Designing a minibinder against a Carboxydothermus sensory box protein

The target was the sensory box protein from Carboxydothermus, or possibly one domain of it.

Target sequence: MNLTTIRRYALDILDNINDGVFVTNKKRKIIYWNKAAVEITGKTRKEVLNKSCYEVMNFPQNDQGKCLCENNCPLLSTIKEGKAIKRYRTIFTKGEEKITLEVSTSPIINPLGQVLGGVAVFREIKD

Starting binder sequence: DEREIILRIAERDDEDELDKIIEKKFKKFREKFKKAKNIGDPERKIIVYLINLLIAIDKGEINPNKILKIILDIW

Folding the sequences together gives this model.
């Protein structure tokens, strides 16, 4: 089994998904940011890598305008509780434009049951 | 099911046949995600498993059977 080829296949799939995908460690620092995430947010991997997800997402807000800030973040809950949170909505500021994102979070759990971080999958909701 | 067939090939240590099966599965996966308008629970699980696979490779995991089990979990 050629691990370099398998690694390339996995990255190719992640970079060809139409939804944005990012991964954080337990401190919510971004360690992976796919191609769709760049396209949706306008933020490059260089701009976001090793930054907190709530800094990158411009202190995301729910559709009622309430800040999903550092202490009310669904990704934080996913990491602390090891449980997925599905299809919540937040407002992302892209330059001067506000767009609505639908986001789902999932924990990354090693074979010992330890949570290593979280995954966020998101897309733009129009209308 | 297809998972059991792959496990039997891995037990025989037939690396060429296994590589072809894995390559075909990843190709089908790539095409499925290209055409998907919505990503639901099954697709999100696959994404998490791909990330776990990348973590295992980056940690220098060299046990083919452990990597194979991670790959099988995405099916």
């Amino acid at each position: 089994m050629n691990l370099t080829t398998i690694r390339r296949y996995a990255l190719d799939i992640l970079d060809n998904i139409n939804d944005g995908v990012f991964v954080t460690n337990k401190k919510r620092k971004i360690i992976y940011w796919n191609k769709a995430a760049v396209e949706i947010t306008g933020k490059t991997r260089k701009e976001v890598l090793n930054k907190s997800c709530y800094e990158v997402m411009n202190f995301p807000q729910n559709d009622q305008g309430k800040c999903l800030c550092e202490n009310n973040c669904p990704l934080l809950s996913t990491i602390k509780e090891g449980k997925a949170i599905k299809r919540y909505r937040t407002i992302f500021t892209k330059g001067e434009e506000k767009i609505t994102l639908e986001v789902s979070t999932s924990p990354i759990i090693n074979p010992l049951g330890q949570v290593l971080g979280g995954v966020a999958v998101f897309r733009e909701i129009k209308d | 099911d297809e998972r059991e067939i792959i496990l039997r090939i891995a037990e025989r240590d037939d690396e060429d046949e296994l590589d072809k099966i894995i390559e075909k599965k990843f190709k089908k996966f790539r095409e499925k995600f290209k055409k998907a308008k919505n990503i639901g629970d099954p697709e999100r699980k696959i994404i998490v498993y791909l990330i776990n696979l990348l973590i295992a490779i980056d940690k220098g995991e060299i046990n083919p059977n452990k990597i194979l089990k991670i790959i099988l979990d995405i099916w």

All structures and outcomes here were computed rather than measured, with each effect on binding judged from a predicted interface.

1. The first variant combined K27R in helix 2 with N38H in the following loop. Binder K27 had no lasting partner, while N38 hydrogen-bonded to target R123. The variant ranked higher than the start, and both edits were kept. R27 made no steady contact either, and H38 only grazed target R123, although binder R30 now reached target N16. These contacts did not readily explain the gain.

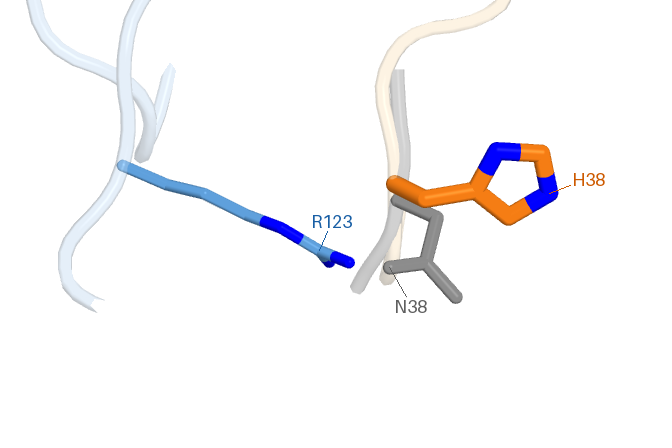
N38H beside target R123, with the old side chain in gray, the new one in orange and target residues in blue. Throughout, dashed lines are the polar contacts of just the one model drawn; the text goes by what most predictions agree on, which may be fewer bonds.

2. F29L changed a helix 2 residue resting on target I13. R44E, in helix 3, replaced an arginine that touched target S104 and V121 and sat near the positive target K86. The modelled interface improved, and both edits were carried forward. Binder L29 still met target I13, while binder E44 and D41 formed salt bridges with target K86 and R87, respectively. Relief of charge repulsion may have contributed, but the leucine could equally have been responsible.

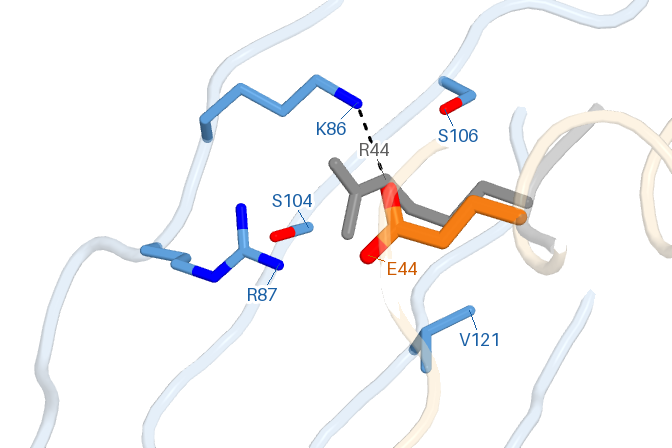
R44E with target K86, R87, S104, S106 and V121.

3. L29Y altered the leucine against target I13, and V48N changed a helix 3 valine that brushed target S106, P107 and V119. This was a poorer predicted binder than the best design so far and was dropped. Y29 kept its contact and N48 hydrogen-bonded to target S106, but binder R30 lost target I13 and binder I57 lost target I6. The tyrosine may have nudged its neighbours, or the new bond may not have repaid the cost of stripping water from an amide.

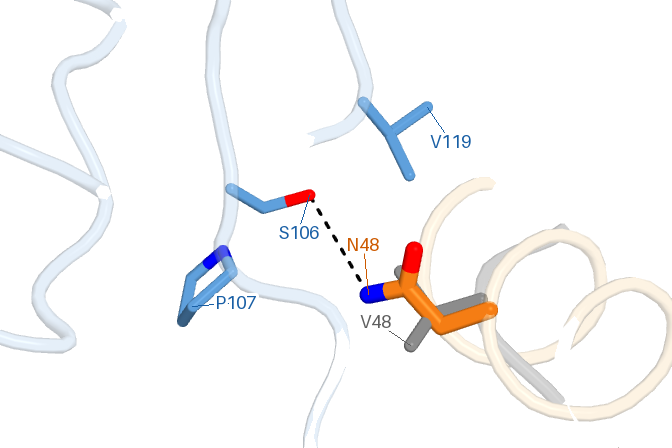
V48N with target S106, P107 and V119.

4. F26M replaced a helix 2 ring lying across target I6, Y9 and I13, while I39V shortened a loop residue touching target I17, D19 and V121. The ranking hardly moved, and neither edit was kept. M26 held target Y9 and I13 but not I6. V39 lost its packing yet retained backbone hydrogen bonds to target D19 and R123, suggesting that the main chain did much of the work there.

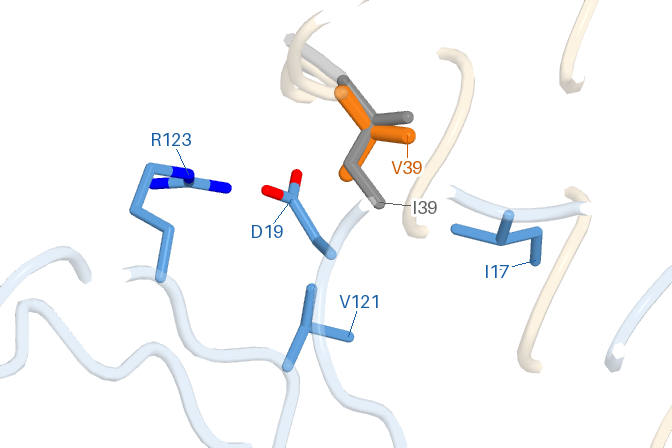
I39V with target I17, D19, V121 and R123.

5. Two edits fell in helix 3, I47Q and N52G. Binder I47 had nestled among target L14, I17 and V21, whereas N52 only skimmed target I108 and I109. The variant ranked far lower and was discarded. It could not be placed reliably on the target, so its contacts were unknown. A polar amide probably suited that hydrophobic patch badly, and the flexible glycine may also have weakened the helix.

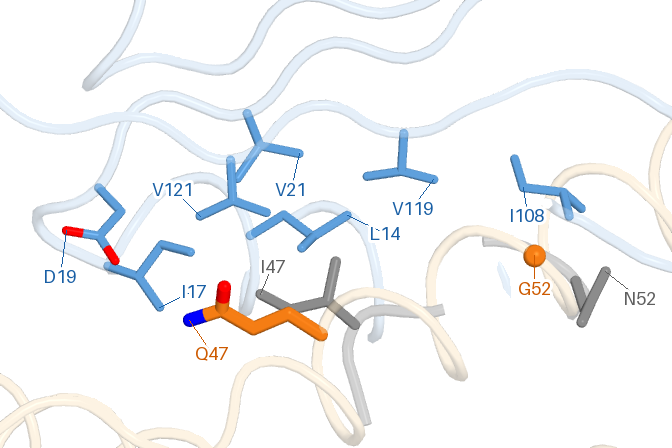
I47Q and N52G with target residues including L14, I17, V21 and I108.

6. This variant carried D19Q and F26M in helix 2, plus A36S and I39P in the loop. Binder D19 had grazed target M1 and N2, and F26 had covered target I6, Y9 and I13. Backbone hydrogen bonds tied binder A36 to target N18 and binder I39 to target D19 and R123. The modelled interface deteriorated sharply, and the edits were dropped. Q19 bonded to the backbone of target N2 and M26 shifted onto target Y9 and A10, but both loop positions lost their bonds. Proline, which is rigid and lacks a backbone NH, may have distorted the loop.

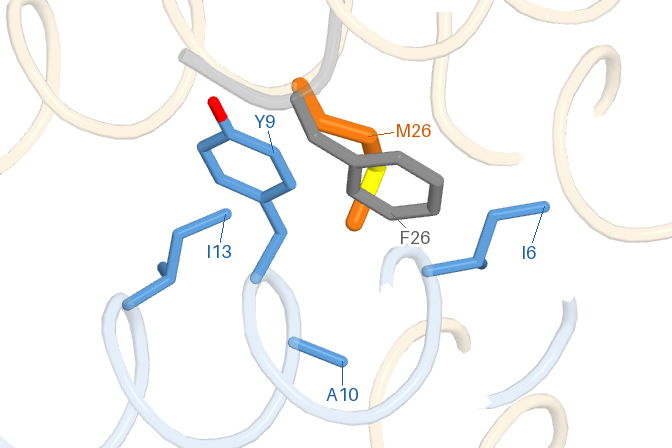
F26M with target I6, Y9, A10 and I13.

7. I22D and E23S changed adjacent helix 2 residues that leaned on target M1 and Y9, respectively. Together they were predicted to destabilize the complex severely and were rejected. No dependable binding arrangement emerged. A charged aspartate was plausibly costly beside the target's nonpolar N-terminal side chains, and serine may have been too short to cover the tyrosine ring.

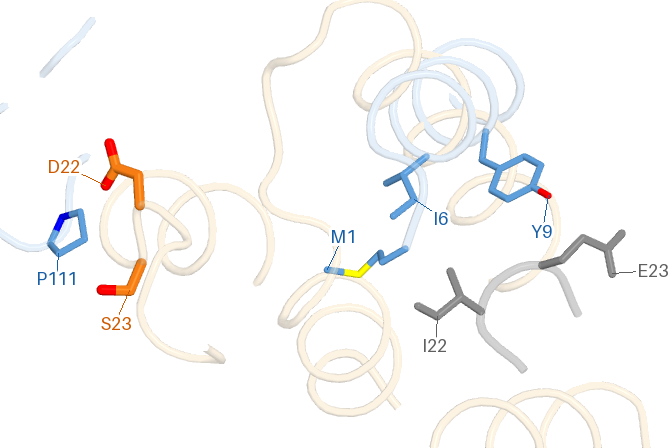
I22D and E23S, laid onto the earlier design's pose, with target M1, I6, Y9 and P111.

8. E15Q neutralized a helix 2 residue hydrogen-bonded to the backbone of target M1. L54V trimmed a helix 3 leucine lying against target R7, A10 and L11. The variant performed about as well in silico as the best design so far, which stayed in place. Q15 preserved the bond, and V54 still reached target R7 and L11. Apparently neither the negative charge nor the leucine's reach to target A10 was essential.

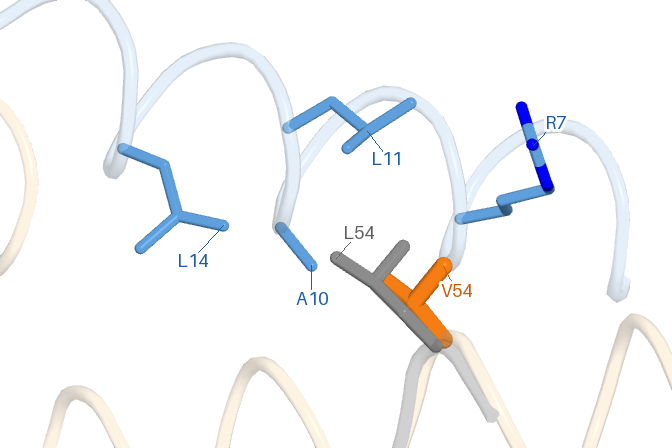
L54V with target R7, A10, L11 and L14.

9. L54R changed the same leucine beside target R7, A10 and L11, while I55V shortened its neighbour, which touched target I108. The pair underperformed badly in silico and was not kept. R54 reached target L11 and Y32 but brought its positive charge close to target R7, and V55 had no consistent partner. Repulsion and lost hydrophobic contact were both likely costs.

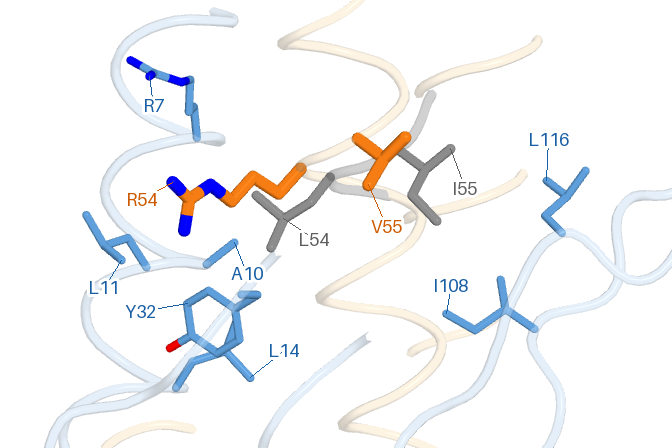
L54R and I55V with target residues including R7, L11, Y32 and I108.

10. E15N replaced the glutamate bonded to the backbone of target M1, and E44K reversed the charge of the one paired with target K86. Predicted binding was essentially unchanged, and the edits were left behind. N15 kept the backbone bond. K44 lost the salt bridge and sat near the positive target R87, but it hydrogen-bonded to target S104 and lay against target V121. Those contacts may have compensated, so position 44 did not seem to require an acid.

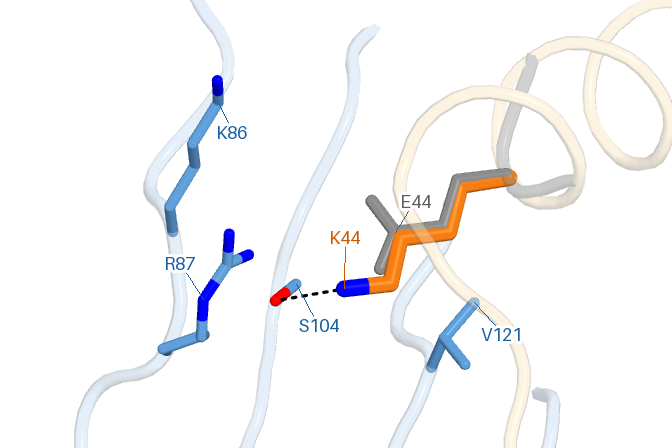
E44K with target K86, R87, S104 and V121.

11. F26L and F33H in helix 2 came with L54F and K59Y in helix 3. Between them, the two original phenylalanines had covered target I6, Y9, I13 and I17. Binder L54 met target R7, A10 and L11, and K59 just reached target L116. The result was a far poorer predicted binder and was set aside. Its position on the target was uncertain. Reduced hydrophobic cover from helix 2 or crowding at position 54 could have been the cause, but the edits could not be separated.

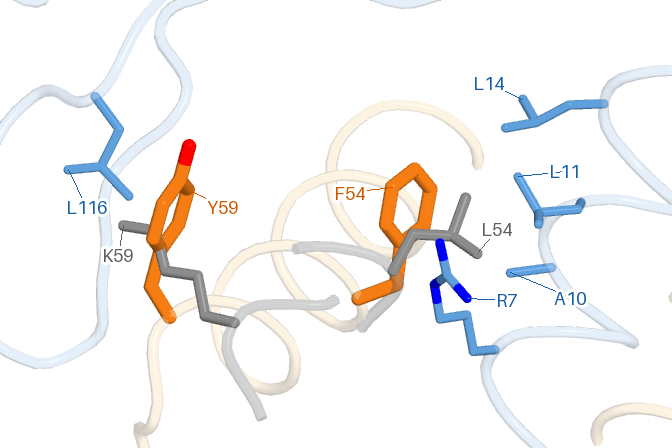
L54F and K59Y with target R7, A10, L11, L14 and L116.

12. The next variant joined E15Y, D19Q, the loop edit G40T and L54V. Binder E15 had bonded to the backbone of target M1, binder D19 had brushed target M1 and N2, G40 had skimmed target R87, and L54 had rested on target R7, A10 and L11. It outperformed the best design so far in silico and took its place. Y15 lay against target M1, while Q19 bonded to the backbone of target N2 and touched target I6. T40 stayed peripheral, and V54 kept target R7 and L11. A closer fit around the target's N-terminus was a plausible reason, though no single edit could be credited.

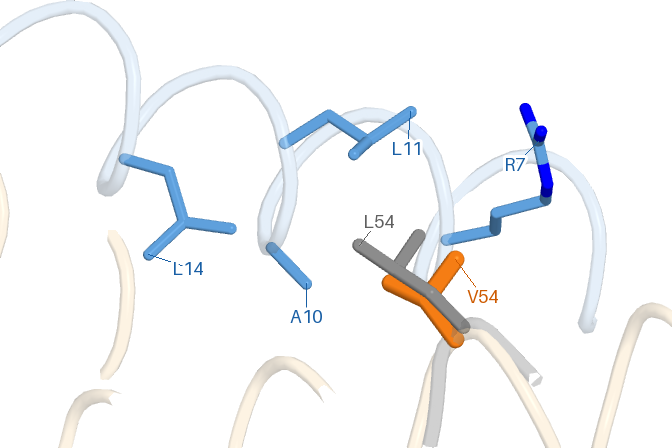
L54V beside target R7, A10, L11 and L14.

13. In helix 3, I51V trimmed a residue seated on target V23, I108 and V119, and N52R lengthened one at the fringe of target I108 and I109. The variant ranked about level and was not adopted. V51 reached the same partners, and R52 remained marginal. This patch on the target's sheet seemed to accept a slightly smaller hydrophobic side chain.

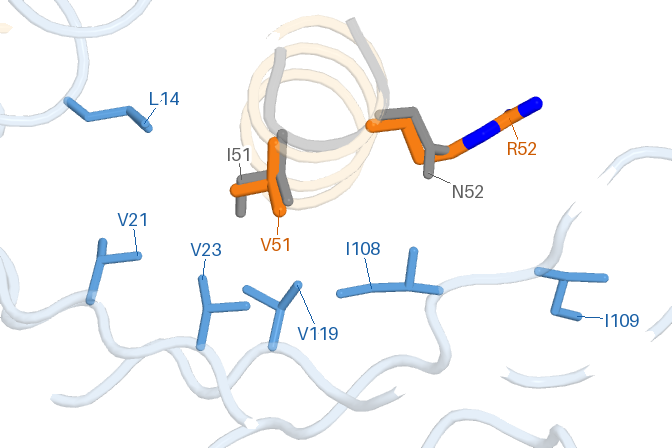
I51V and N52R with target residues including V23, I108, I109 and V119.

14. E23D, R30K, V54T and E61D were tried together. In helix 2, E23 had touched target Y9, and R30 had formed a salt bridge with target D12. Binder V54 met target R7 and L11, and loop residue E61 grazed target L3. The modelled interface deteriorated, so none was kept. D23, K30 and T54 retained those partners, but D61 had none, and binder Q19 no longer nestled against target N2 and I6. Helix 2 may have shifted, or threonine's hydroxyl may have been unwelcome beside target L11.

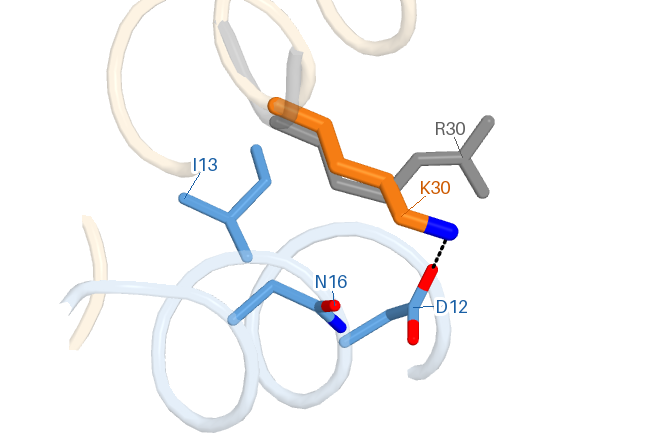
R30K with target D12, I13 and N16.

15. Q19M replaced the glutamine that engaged target N2 and I6, and L50I reshaped a helix 3 residue facing target A10, I13 and L14. There was little change in silico, and the best design so far stood. M19 traded the hydrogen bond for contact with target T5 and I6, while I50 kept the leucine's partners. Added nonpolar contact may have balanced the missing bond.

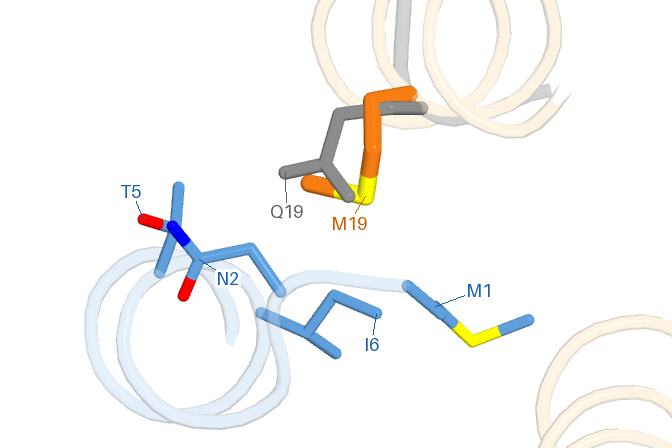
Q19M with target M1, N2, T5 and I6.

16. Y15E and Q19D put acids where the binder had touched target M1, N2 and I6. They came with I39P, at the loop's contact with target I17 and D19, and N52R, on the edge of target I108 and I109. The variant ranked lower and was dropped. E15 had no steady partner, and binder D19 moved to target M1. P39 made a backbone hydrogen bond to target R123 in place of target D19, and R52 stayed marginal. A looser hold on the target's N-terminus and a rearranged loop could each have contributed.

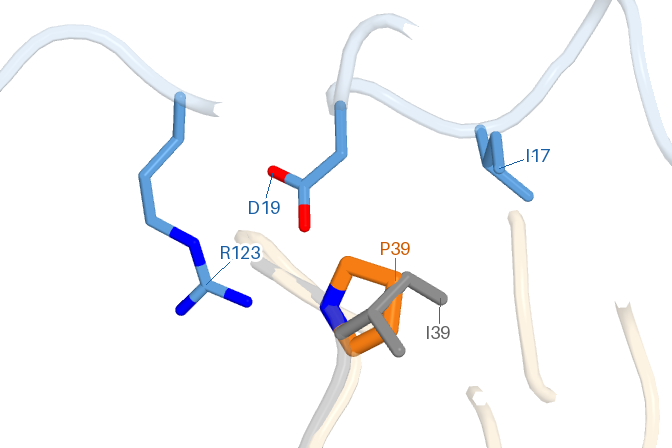
I39P with target I17, D19 and R123.

17. I22L changed the helix 2 residue against target I6, and A36V enlarged the loop residue with a backbone hydrogen bond to target N18. The pair was predicted to destabilize the complex and was not retained. V36 kept its bond, but L22 left target I6 and only brushed target M1, while binder E44 lost a salt bridge with target R123. Isoleucine's shape may have fitted better, or the bulkier valine may have shifted the loop.

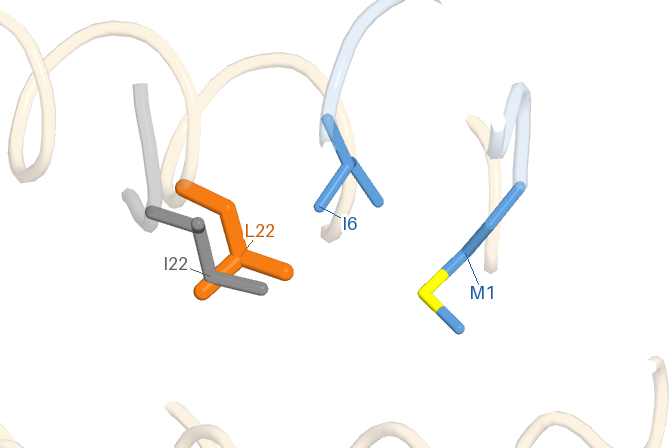
I22L with target M1 and I6.

18. I47R and E61R introduced arginines in helix 3 and the loop after it. Binder I47 had been tucked against target I17, V21 and V121, while E61 lightly touched target L3. The variant underperformed by a wide margin in silico and was discarded. No trustworthy pose was found. Burying a long, charged side chain among hydrophobic residues was the likeliest problem, consistent with the earlier glutamine at position 47.

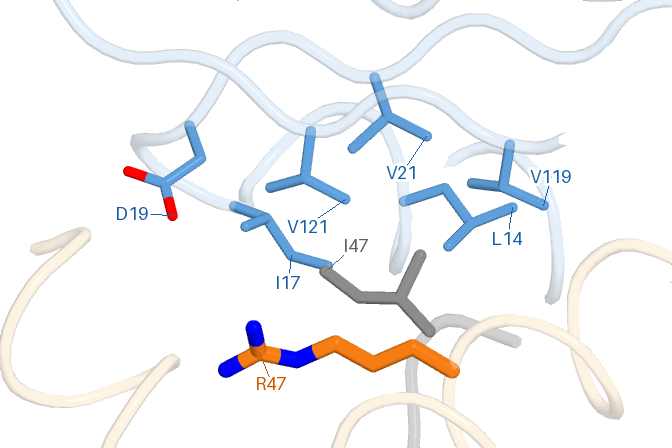
I47R with target residues including L14, I17, V21 and V121.

19. R30Q, A36P, V48A and N52H spanned helix 2, the loop and helix 3. Binder R30 had paired with target D12 and touched target I13 and N16, and A36 had made a backbone hydrogen bond to target N18. Binder V48 and N52 only skimmed the target's sheet. This variant ranked far lower and was rejected. Its placement was too uncertain to read contacts from, but losing the salt bridge and constraining the loop with proline were both plausible causes.

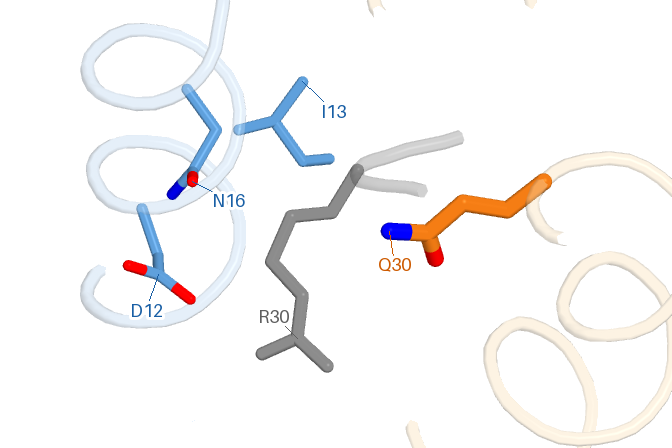
R30Q, laid onto the earlier design's pose, with target D12, I13 and N16.

The best design overall was variant 12, a far better predicted binder than the start, with a confidently modelled interface. It carried E15Y, D19Q, K27R, F29L, N38H, G40T, R44E and L54V.

Final binder sequence: DEREIILRIAERDDYDELQKIIEKKFRKLREKFKKAKHITDPEEKIIVYLINLVIAIDKGEINPNKILKIILDIW

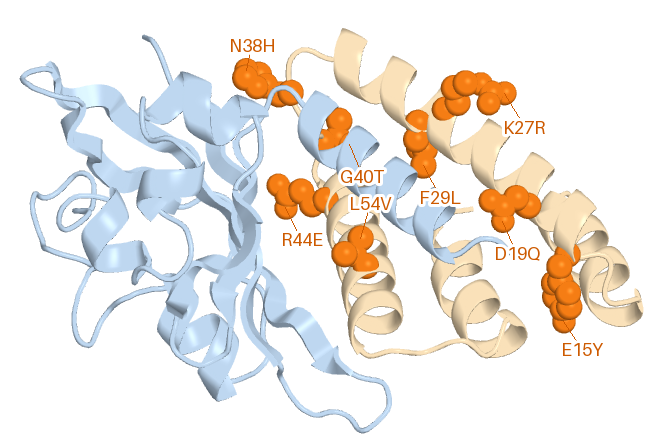
The whole final complex, with the target in pale blue, the binder in pale orange and side chains that differ from the start as orange spheres.

Because every variant combined edits, the preferences of individual positions remained inferences. The predictions favored a hydrophobic core, with binder I22, F26, L29, F33 and L50 along target I6, Y9, A10, I13 and L14, and binder I47, I51 and I55 over target V21, V23, I108, V119 and V121. Valine at binder position 51 and isoleucine at 50 were tolerated, and position 54 suited leucine or valine.

Around that core, the predictions favored binder Y15 and Q19 at the target's N-terminus, and a loop whose A36 and I39 could make backbone hydrogen bonds to target N18 and D19. Salt bridges lined the rim, joining binder R30, D41, E44 and D58 to target D12, R87, K86 and R7, respectively, although position 44 also accepted lysine.

The predictions argued against polar or charged side chains at binder positions 22, 47 and 54, including a positive charge beside target R7, and against proline at binder position 36 or 39. Every variant carrying one of those changes ranked lower.